A binder that settles on an exposed β-sheet has to displace water from a mixture of nonpolar, polar and charged groups, and offer each something in return. The target here, a bacterial GRAM domain-containing protein, posed this problem across several strands and their adjoining loops.

Target sequence: MLGAIDVYSFLLTDDEQILKKDLANLYCDGEAFNGALYLTNDRIVFVGYILDINNKYLEEIPLTHVQELKQEKTFFFIPNVLVITTIKERILKFVVNRRSEWYSNILEQINK

The starting design was a helical minibinder of 87 residues: NNRPLTRKDYRLYRYVREQLRELRRGVREIREARRREGRVNEEYRAELDQNLYFILNVIDSMFKSGAMGDEEVERKAKETFRLIEQL

Co-folded model of the target and the binder:
């Protein structure tokens, strides 16, 4: 079982720097994933797997593709959901610790 | 909340049920360790919390998509949430 952030890696491009990373969960397109979320100076990246199988899953959202960024309270009033809607109208729901830091840091990079 | 469940929905509900069982086992483990040692492993507690929040997010997202609810899953999720709050 992979749970450590160091096993969820991806390739950086030239001049790309990781600004924030943490373990995260993703719900998207009716699928659930365990993994890690990264913020770089160019994109948001989620690396993970589906339903405890060996298949690596990679989700990449260039910062310019973020159409909407929201903090969402769940039906149970749980405050940890960060919602990203892309320009292709996909909705990605992340559960991540320190969601407000993630929100602020992402917004800062989008607005730079 | 009345759309028929898809195969994907059934897989997600099965996954959710499995994870709720694991969370409840985690609660018992924390209670036992606290009783024996007087302390809580904060890293283990944080993992438990994150898993709970993830499972609640899956349930909430299925509900918001209009999926027909599963009363047993929802009840167990609420019970598990209360147990973790009481730790």

All structures and outcomes were computed rather than measured, with each change in binding reflecting how a predictive model judged the interface.

At the start, the binder's helix 1 lay beside target Asp29 and Glu31, helix 2 crossed the strands, and helix 3 reached target Phe76 in a loop. Each mutant was made from, and compared with, the best design so far, called the current lead.

Leu56Ile/Ile59Thr/Lys64Glu was predicted to be harmless but brought no gain, so the starting design remained the lead. Binder residue 56 still touched target Phe76 and Ile78, and residue 59 had no steady partner. Reversing the charge at 64 traded a salt bridge with target Glu72 for one with Lys93, perhaps a roughly even exchange.

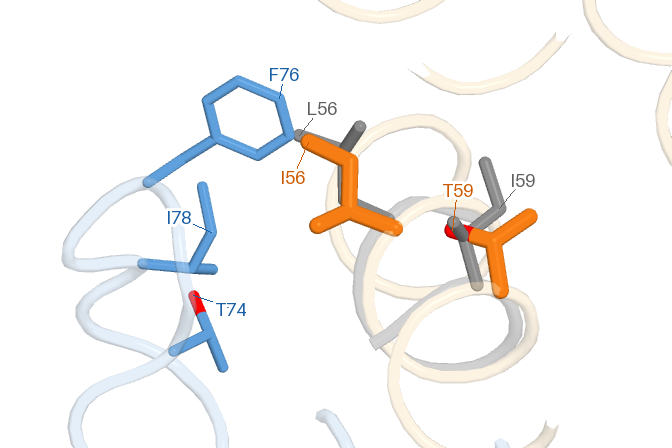
Leu56Ile and Ile59Thr near target Thr74, Phe76 and Ile78, with old side chains gray, new ones orange and target residues blue. Throughout, dashed lines are the polar contacts of just the one model drawn; the text counts only contacts that most of the models share.

Glu47Met/Asn57Phe was predicted to be very helpful and became the current lead. Binder Asn57 had touched target Val81 and Val95, whereas the phenyl ring nestled among Tyr27, Thr74, Ile78, Val81 and Lys93. Binder Met47 reached target Leu23, where glutamate had made no steady contact. The pose also shifted, bringing binder Leu12 against target Tyr27, Gly30 and Glu31. Burial of nonpolar surface probably helped, although neither substitution was tested alone.

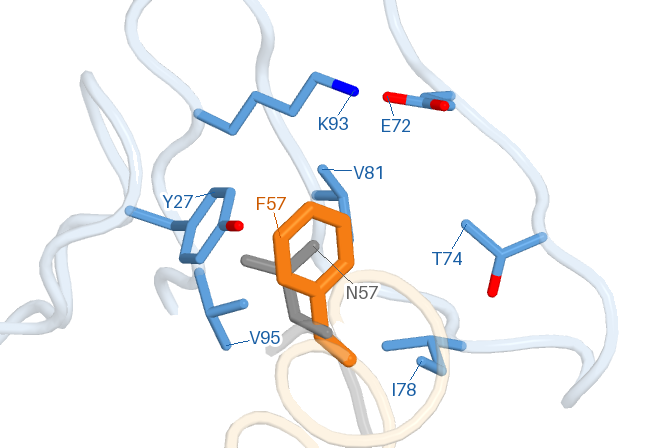
Asn57Phe among target Tyr27, Thr74, Ile78, Val81 and Lys93.

For Leu12Asn/Gln19Phe, the predicted effect was harmful. Binder Asn12 replaced the leucine's packing with a hydrogen bond to the backbone of target Gly30. Binder Phe19 touched target Leu2 and Asn34 but lost the glutamine's hydrogen bond to Asn34. Either exchange could have been responsible.

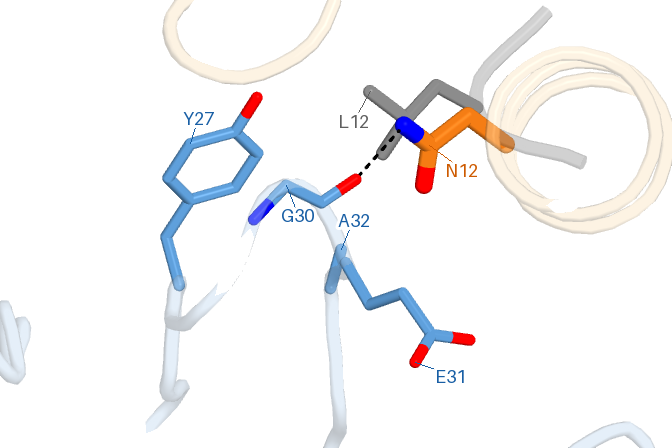
Leu12Asn beside target Tyr27, Gly30 and Glu31.

Tyr15Phe/Gln50Asn was also predicted to be harmful. Without its hydroxyl, binder residue 15 still lay against target Ala32 and Asn34 but no longer hydrogen-bonded to Asn34. The shorter amide at binder position 50 bonded to target Asn80 and Asn97 while losing the backbones of Leu23 and Asn97, suggesting that even conservative substitutions could cost useful reach.

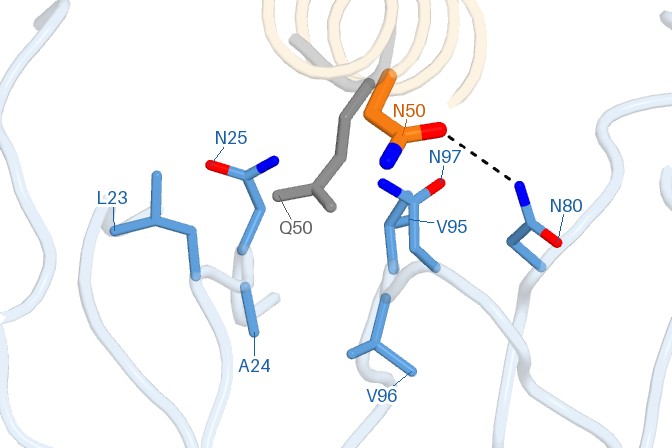
Gln50Asn near target Leu23, Asn80, Val95 and Asn97.

The prediction marked Tyr53Ile/Ser61Tyr as very harmful. Binder Ile53 kept contact with target Ile78 but lost Pro79. Binder Tyr61 stayed against target Tyr27 and added packing and a hydrogen bond with Lys93. These contacts did not readily explain so large a decline.

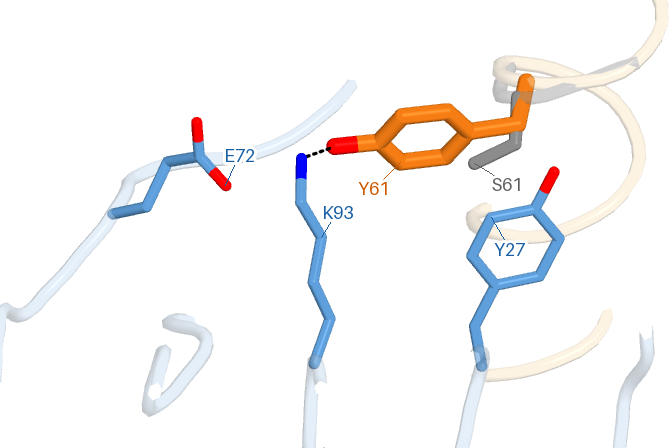
Ser61Tyr with target Tyr27, Glu72 and Lys93.

Phe54Leu/Val58Trp was predicted to be severely harmful, and the mutant could not be placed reliably on the target. In the lead, binder Phe54 covered target Asn25, Leu26, Tyr27, Ala32 and Val95, while binder Val58 only grazed Tyr27 and Ala32. Removing a flat ring and adding a bulky one a helical turn away may have spoiled the fit.

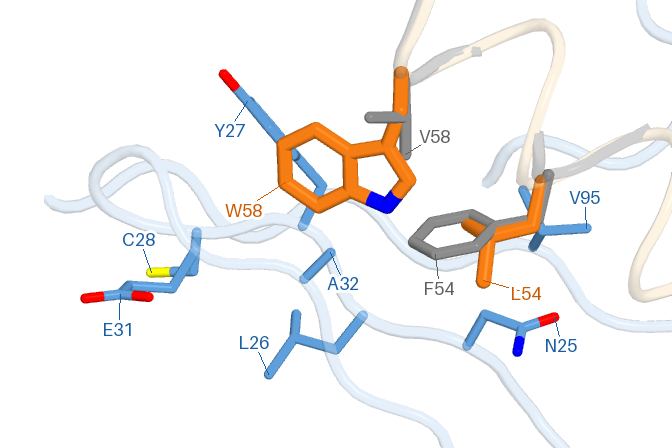
Phe54Leu and Val58Trp, overlaid on the lead's pose, near target Asn25, Tyr27, Ala32 and Val95.

Ala46Glu/Asp49Ser appeared harmless in the prediction, ranking about level with the lead, and was not kept. Binder Ala46 had brushed target Asn97, and glutamate formed a salt bridge with Arg98. Binder position 49 had no steady contact either way. The new ion pair may only have repaid the cost of stripping water from its charges.

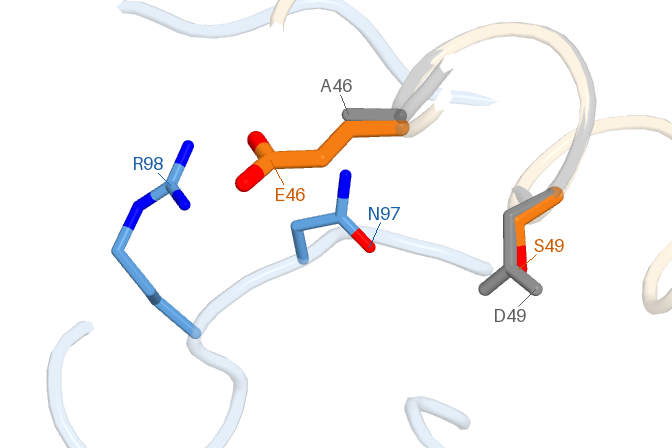
Ala46Glu and Asp49Ser near target Asn97 and Arg98.

A strongly harmful effect was predicted for Arg11Ser/Leu12Phe/Phe81Tyr. In the lead, binder Arg11 formed a salt bridge with target Glu31, binder Leu12 packed beside it, and binder Phe81 touched target Phe76. The mutant gave no dependable structure of the complex, so lost charge and added bulk remained only possible causes.

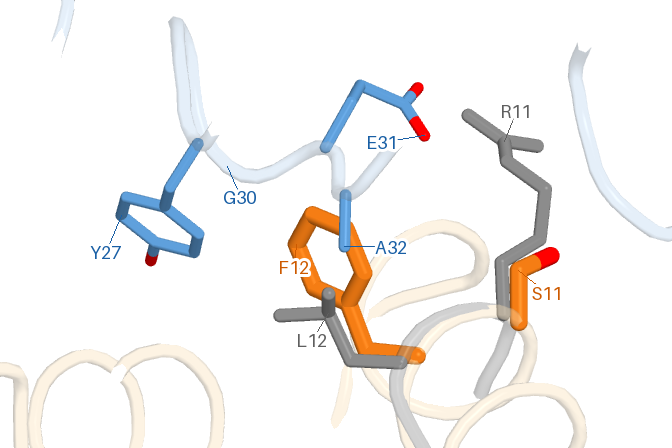
Leu12Phe and Arg11Ser, overlaid on the lead's pose, beside target Tyr27, Gly30 and Glu31.

Arg11Tyr/Leu12Asp/Phe54Tyr was likewise predicted to be very harmful, and its placement was uncertain. It removed the positive partner of target Glu31, put a carboxylate near that same acid, and added a hydroxyl to the binder's well-packed Phe54 ring. Any of these might have disrupted the interface.

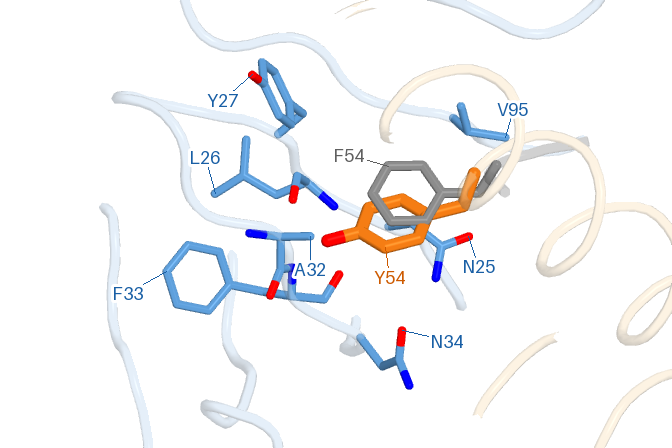
Phe54Tyr, overlaid on the lead's pose, near target Asn25, Leu26, Ala32 and Val95.

With Lys8Ser/Tyr15Met, the computed effect was very harmful. Binder Ser8 hydrogen-bonded to target Glu31, where lysine had bonded to the backbone of Asp29. Binder Met15 retained target Leu51 but lost Ala32 and Asn34, and binder Phe54 lost target Tyr27. A flexible thioether may have been a poor replacement for a ring that both packed and hydrogen-bonded.

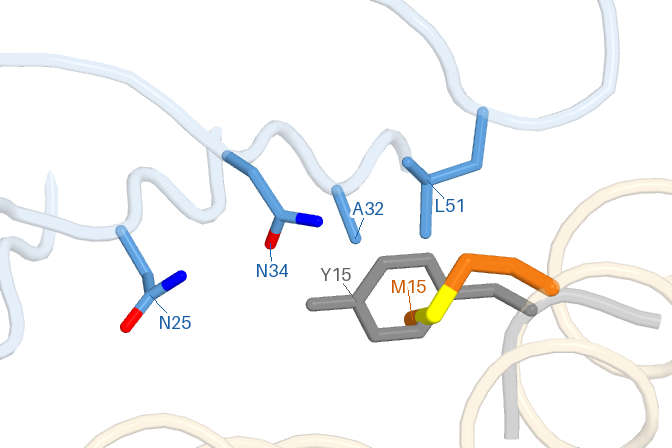
Tyr15Met near target Ala32, Asn34 and Leu51.

Asp60Phe/Ser61Glu was predicted to be helpful, and both substitutions passed into the current lead. Binder Glu61 preserved the serine's contact with target Tyr27 and added a salt bridge with Lys93. Binder residue 60 switched from target Phe76 to Phe77, as did binder Phe81. The gain could have come from the charge pair, the rearranged aromatic packing, or both.

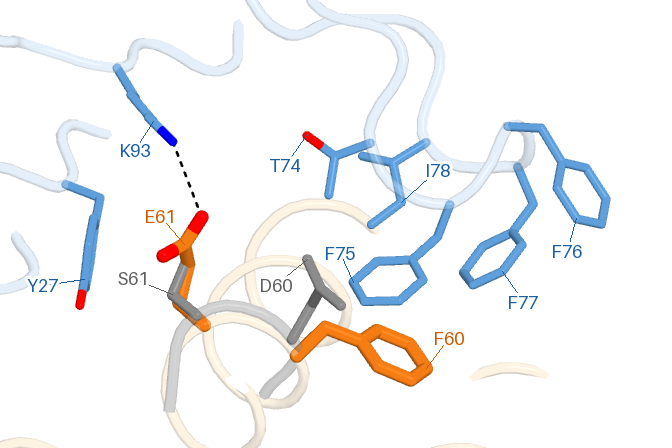
Asp60Phe and Ser61Glu with target Tyr27, Phe76, Phe77 and Lys93.

Against this lead, Leu12His/Glu61Tyr was predicted to be very harmful. Binder His12 touched target Tyr27 and bonded to the Gly30 backbone, but lost the leucine's packing along Gly30, Glu31 and Ala32. Binder Tyr61 kept target Tyr27 while giving up the Lys93 salt bridge. Both losses plausibly contributed.

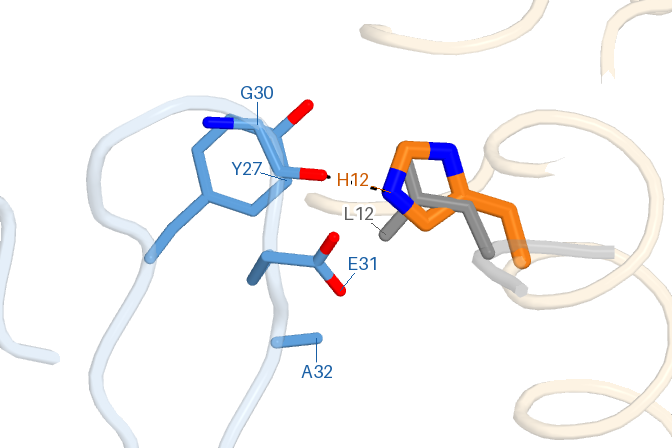
Leu12His beside target Tyr27, Gly30, Glu31 and Ala32.

Ile59Leu/Phe63Arg was predicted to be harmless, with no advantage, and the lead stood. Neither binder position had a steady target contact before or after, which probably explained why even a new charge was tolerated.

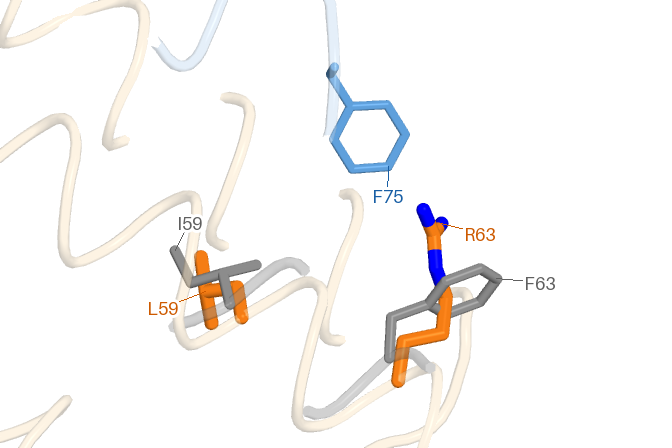
Phe63Arg and Ile59Leu near target Phe75.

The prediction for Met47Tyr/Gln50Leu/Phe60Glu was a helpful change, making this mutant the current lead. Binder Leu50 exchanged the glutamine's hydrogen bonds for packing against target Leu23, Val95 and Val96. Unlike the earlier asparagine, it may have buried enough nonpolar surface to compensate. Binder Tyr47 stayed on target Leu23, while binder residue 60 left target Phe77 to rest against Phe75 and hydrogen-bond to its backbone. The individual contributions could not be separated.

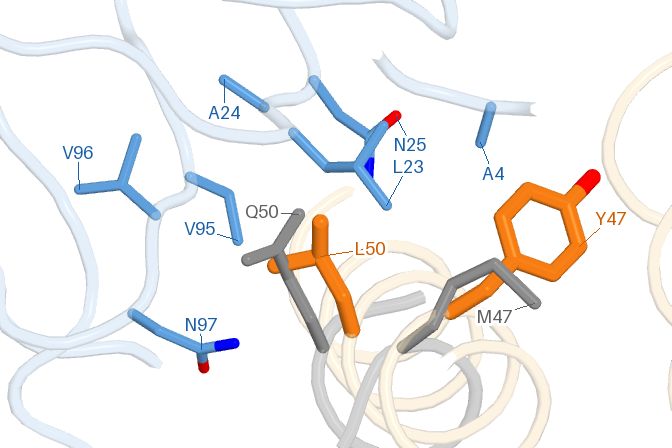
Gln50Leu and Met47Tyr near target Leu23, Val95 and Val96.

Tyr47Leu/Leu56Met came out as harmless in the prediction, but was no better and was not carried forward. Binder Leu47 only skimmed target Leu23, where tyrosine had packed, and binder residue 56 moved from target Phe75 to Phe76 and Ile78. Both positions seemed to accept several largely nonpolar shapes.

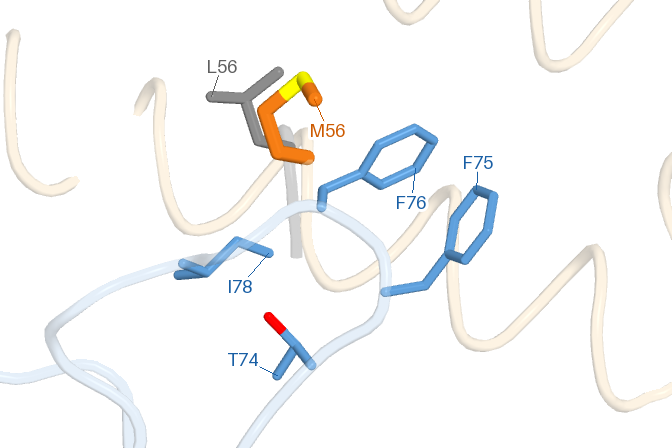
Leu56Met beside target Phe75, Phe76 and Ile78.

Leu12Gln/Glu60Ser was predicted to be highly harmful. Binder Gln12 hydrogen-bonded to target Tyr27 and the Gly30 backbone in place of the leucine's packing. Binder Ser60 touched target Phe76 but lost the bond to the Phe75 backbone. As with asparagine and histidine, polar contacts at binder position 12 seemed a poor trade, although a second substitution again clouded the cause.

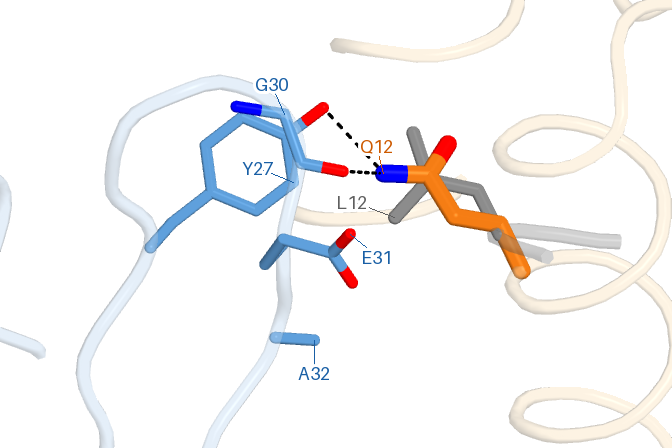
Leu12Gln with target Tyr27, Gly30 and Glu31.

A large harmful effect was also computed for Tyr15Val/Phe54Gln. Binder Val15 touched target Ala32 and Leu51 but lost Asn34. Binder Gln54 kept target Asn25 and hydrogen-bonded to Asn34, while surrendering Leu26, Ala32 and Val95. Removing both rings probably left the strands poorly covered.

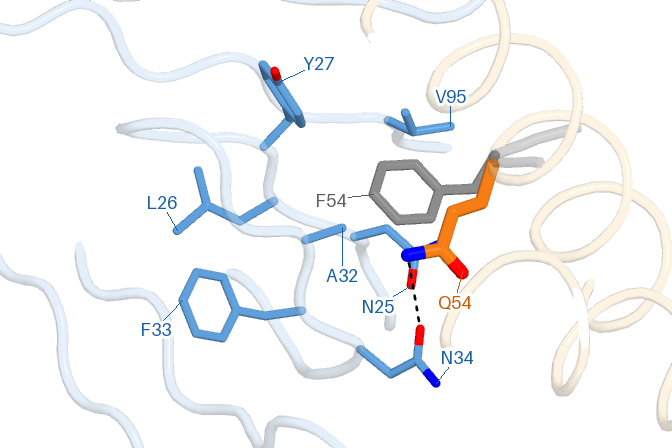
Phe54Gln near target Asn25, Ala32, Asn34 and Val95.

Tyr53Gln/Phe54Gln/Phe57Thr was predicted to be harmful. Binder Gln53 retained target Ile78 and gained a hydrogen bond to Asn80, and binder Gln54 bonded to the backbone of target Leu26 but packed only against Asn25. Binder Thr57 scarcely reached the surface that phenylalanine had occupied. The new hydrogen bonds apparently did not make up for the lost aromatic packing.

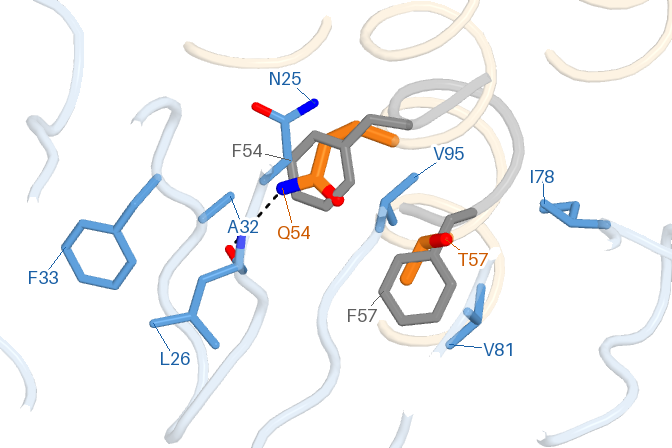
Phe54Gln and Phe57Thr near target Asn25, Leu26, Val81 and Val95.

The best design overall was the lead established by Met47Tyr/Gln50Leu/Phe60Glu. It differed from the start by Glu47Tyr/Gln50Leu/Asn57Phe/Asp60Glu/Ser61Glu, ranked far above it, and had a confidently predicted interface.

Final sequence: NNRPLTRKDYRLYRYVREQLRELRRGVREIREARRREGRVNEEYRAYLDLNLYFILFVIEEMFKSGAMGDEEVERKAKETFRLIEQL

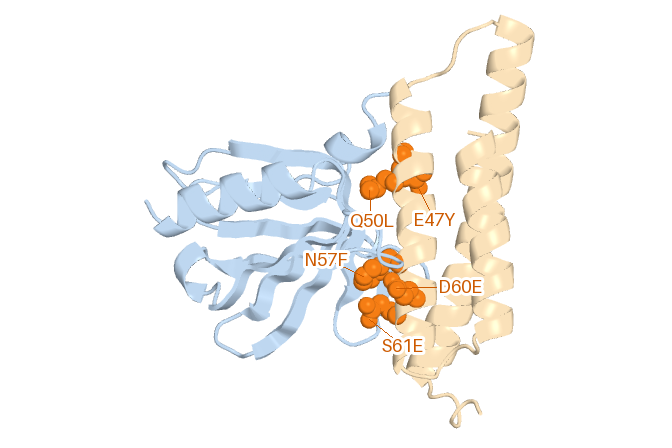
The whole final complex, with the target pale blue, the binder pale orange and side chains that differ from the start as orange spheres.

The predictions favored a binder that laid a nonpolar stripe of helix 2 across the strands: Leu50 against target Leu23, Val95 and Val96, Phe54 over target Asn25, Leu26 and Ala32, and Phe57 against target Tyr27, Val81 and Val95. Binder Tyr53 flanked this stripe at target Ile78. On helix 1, they favored leucine at 12, against target Tyr27, and tyrosine at 15, which both packed and hydrogen-bonded at target Asn34. Around these, charged binder residues had specific partners: Arg11 with target Glu31, Glu61 with target Lys93, and Lys8 and Glu60 with the target backbone at Asp29 and Phe75, respectively.

Because substitutions came in groups, these preferences remained inferences. Binder positions 46, 47, 49, 56, 59, 63 and 64 tolerated the changes tried, and position 60 accommodated both phenylalanine and glutamate. The predictions disfavored mutants with polar or aromatic residues at 12, tyrosine at 61, or replacements for Tyr15, Tyr53 or Phe54, and repeatedly disfavored giving up close nonpolar packing for a new hydrogen bond.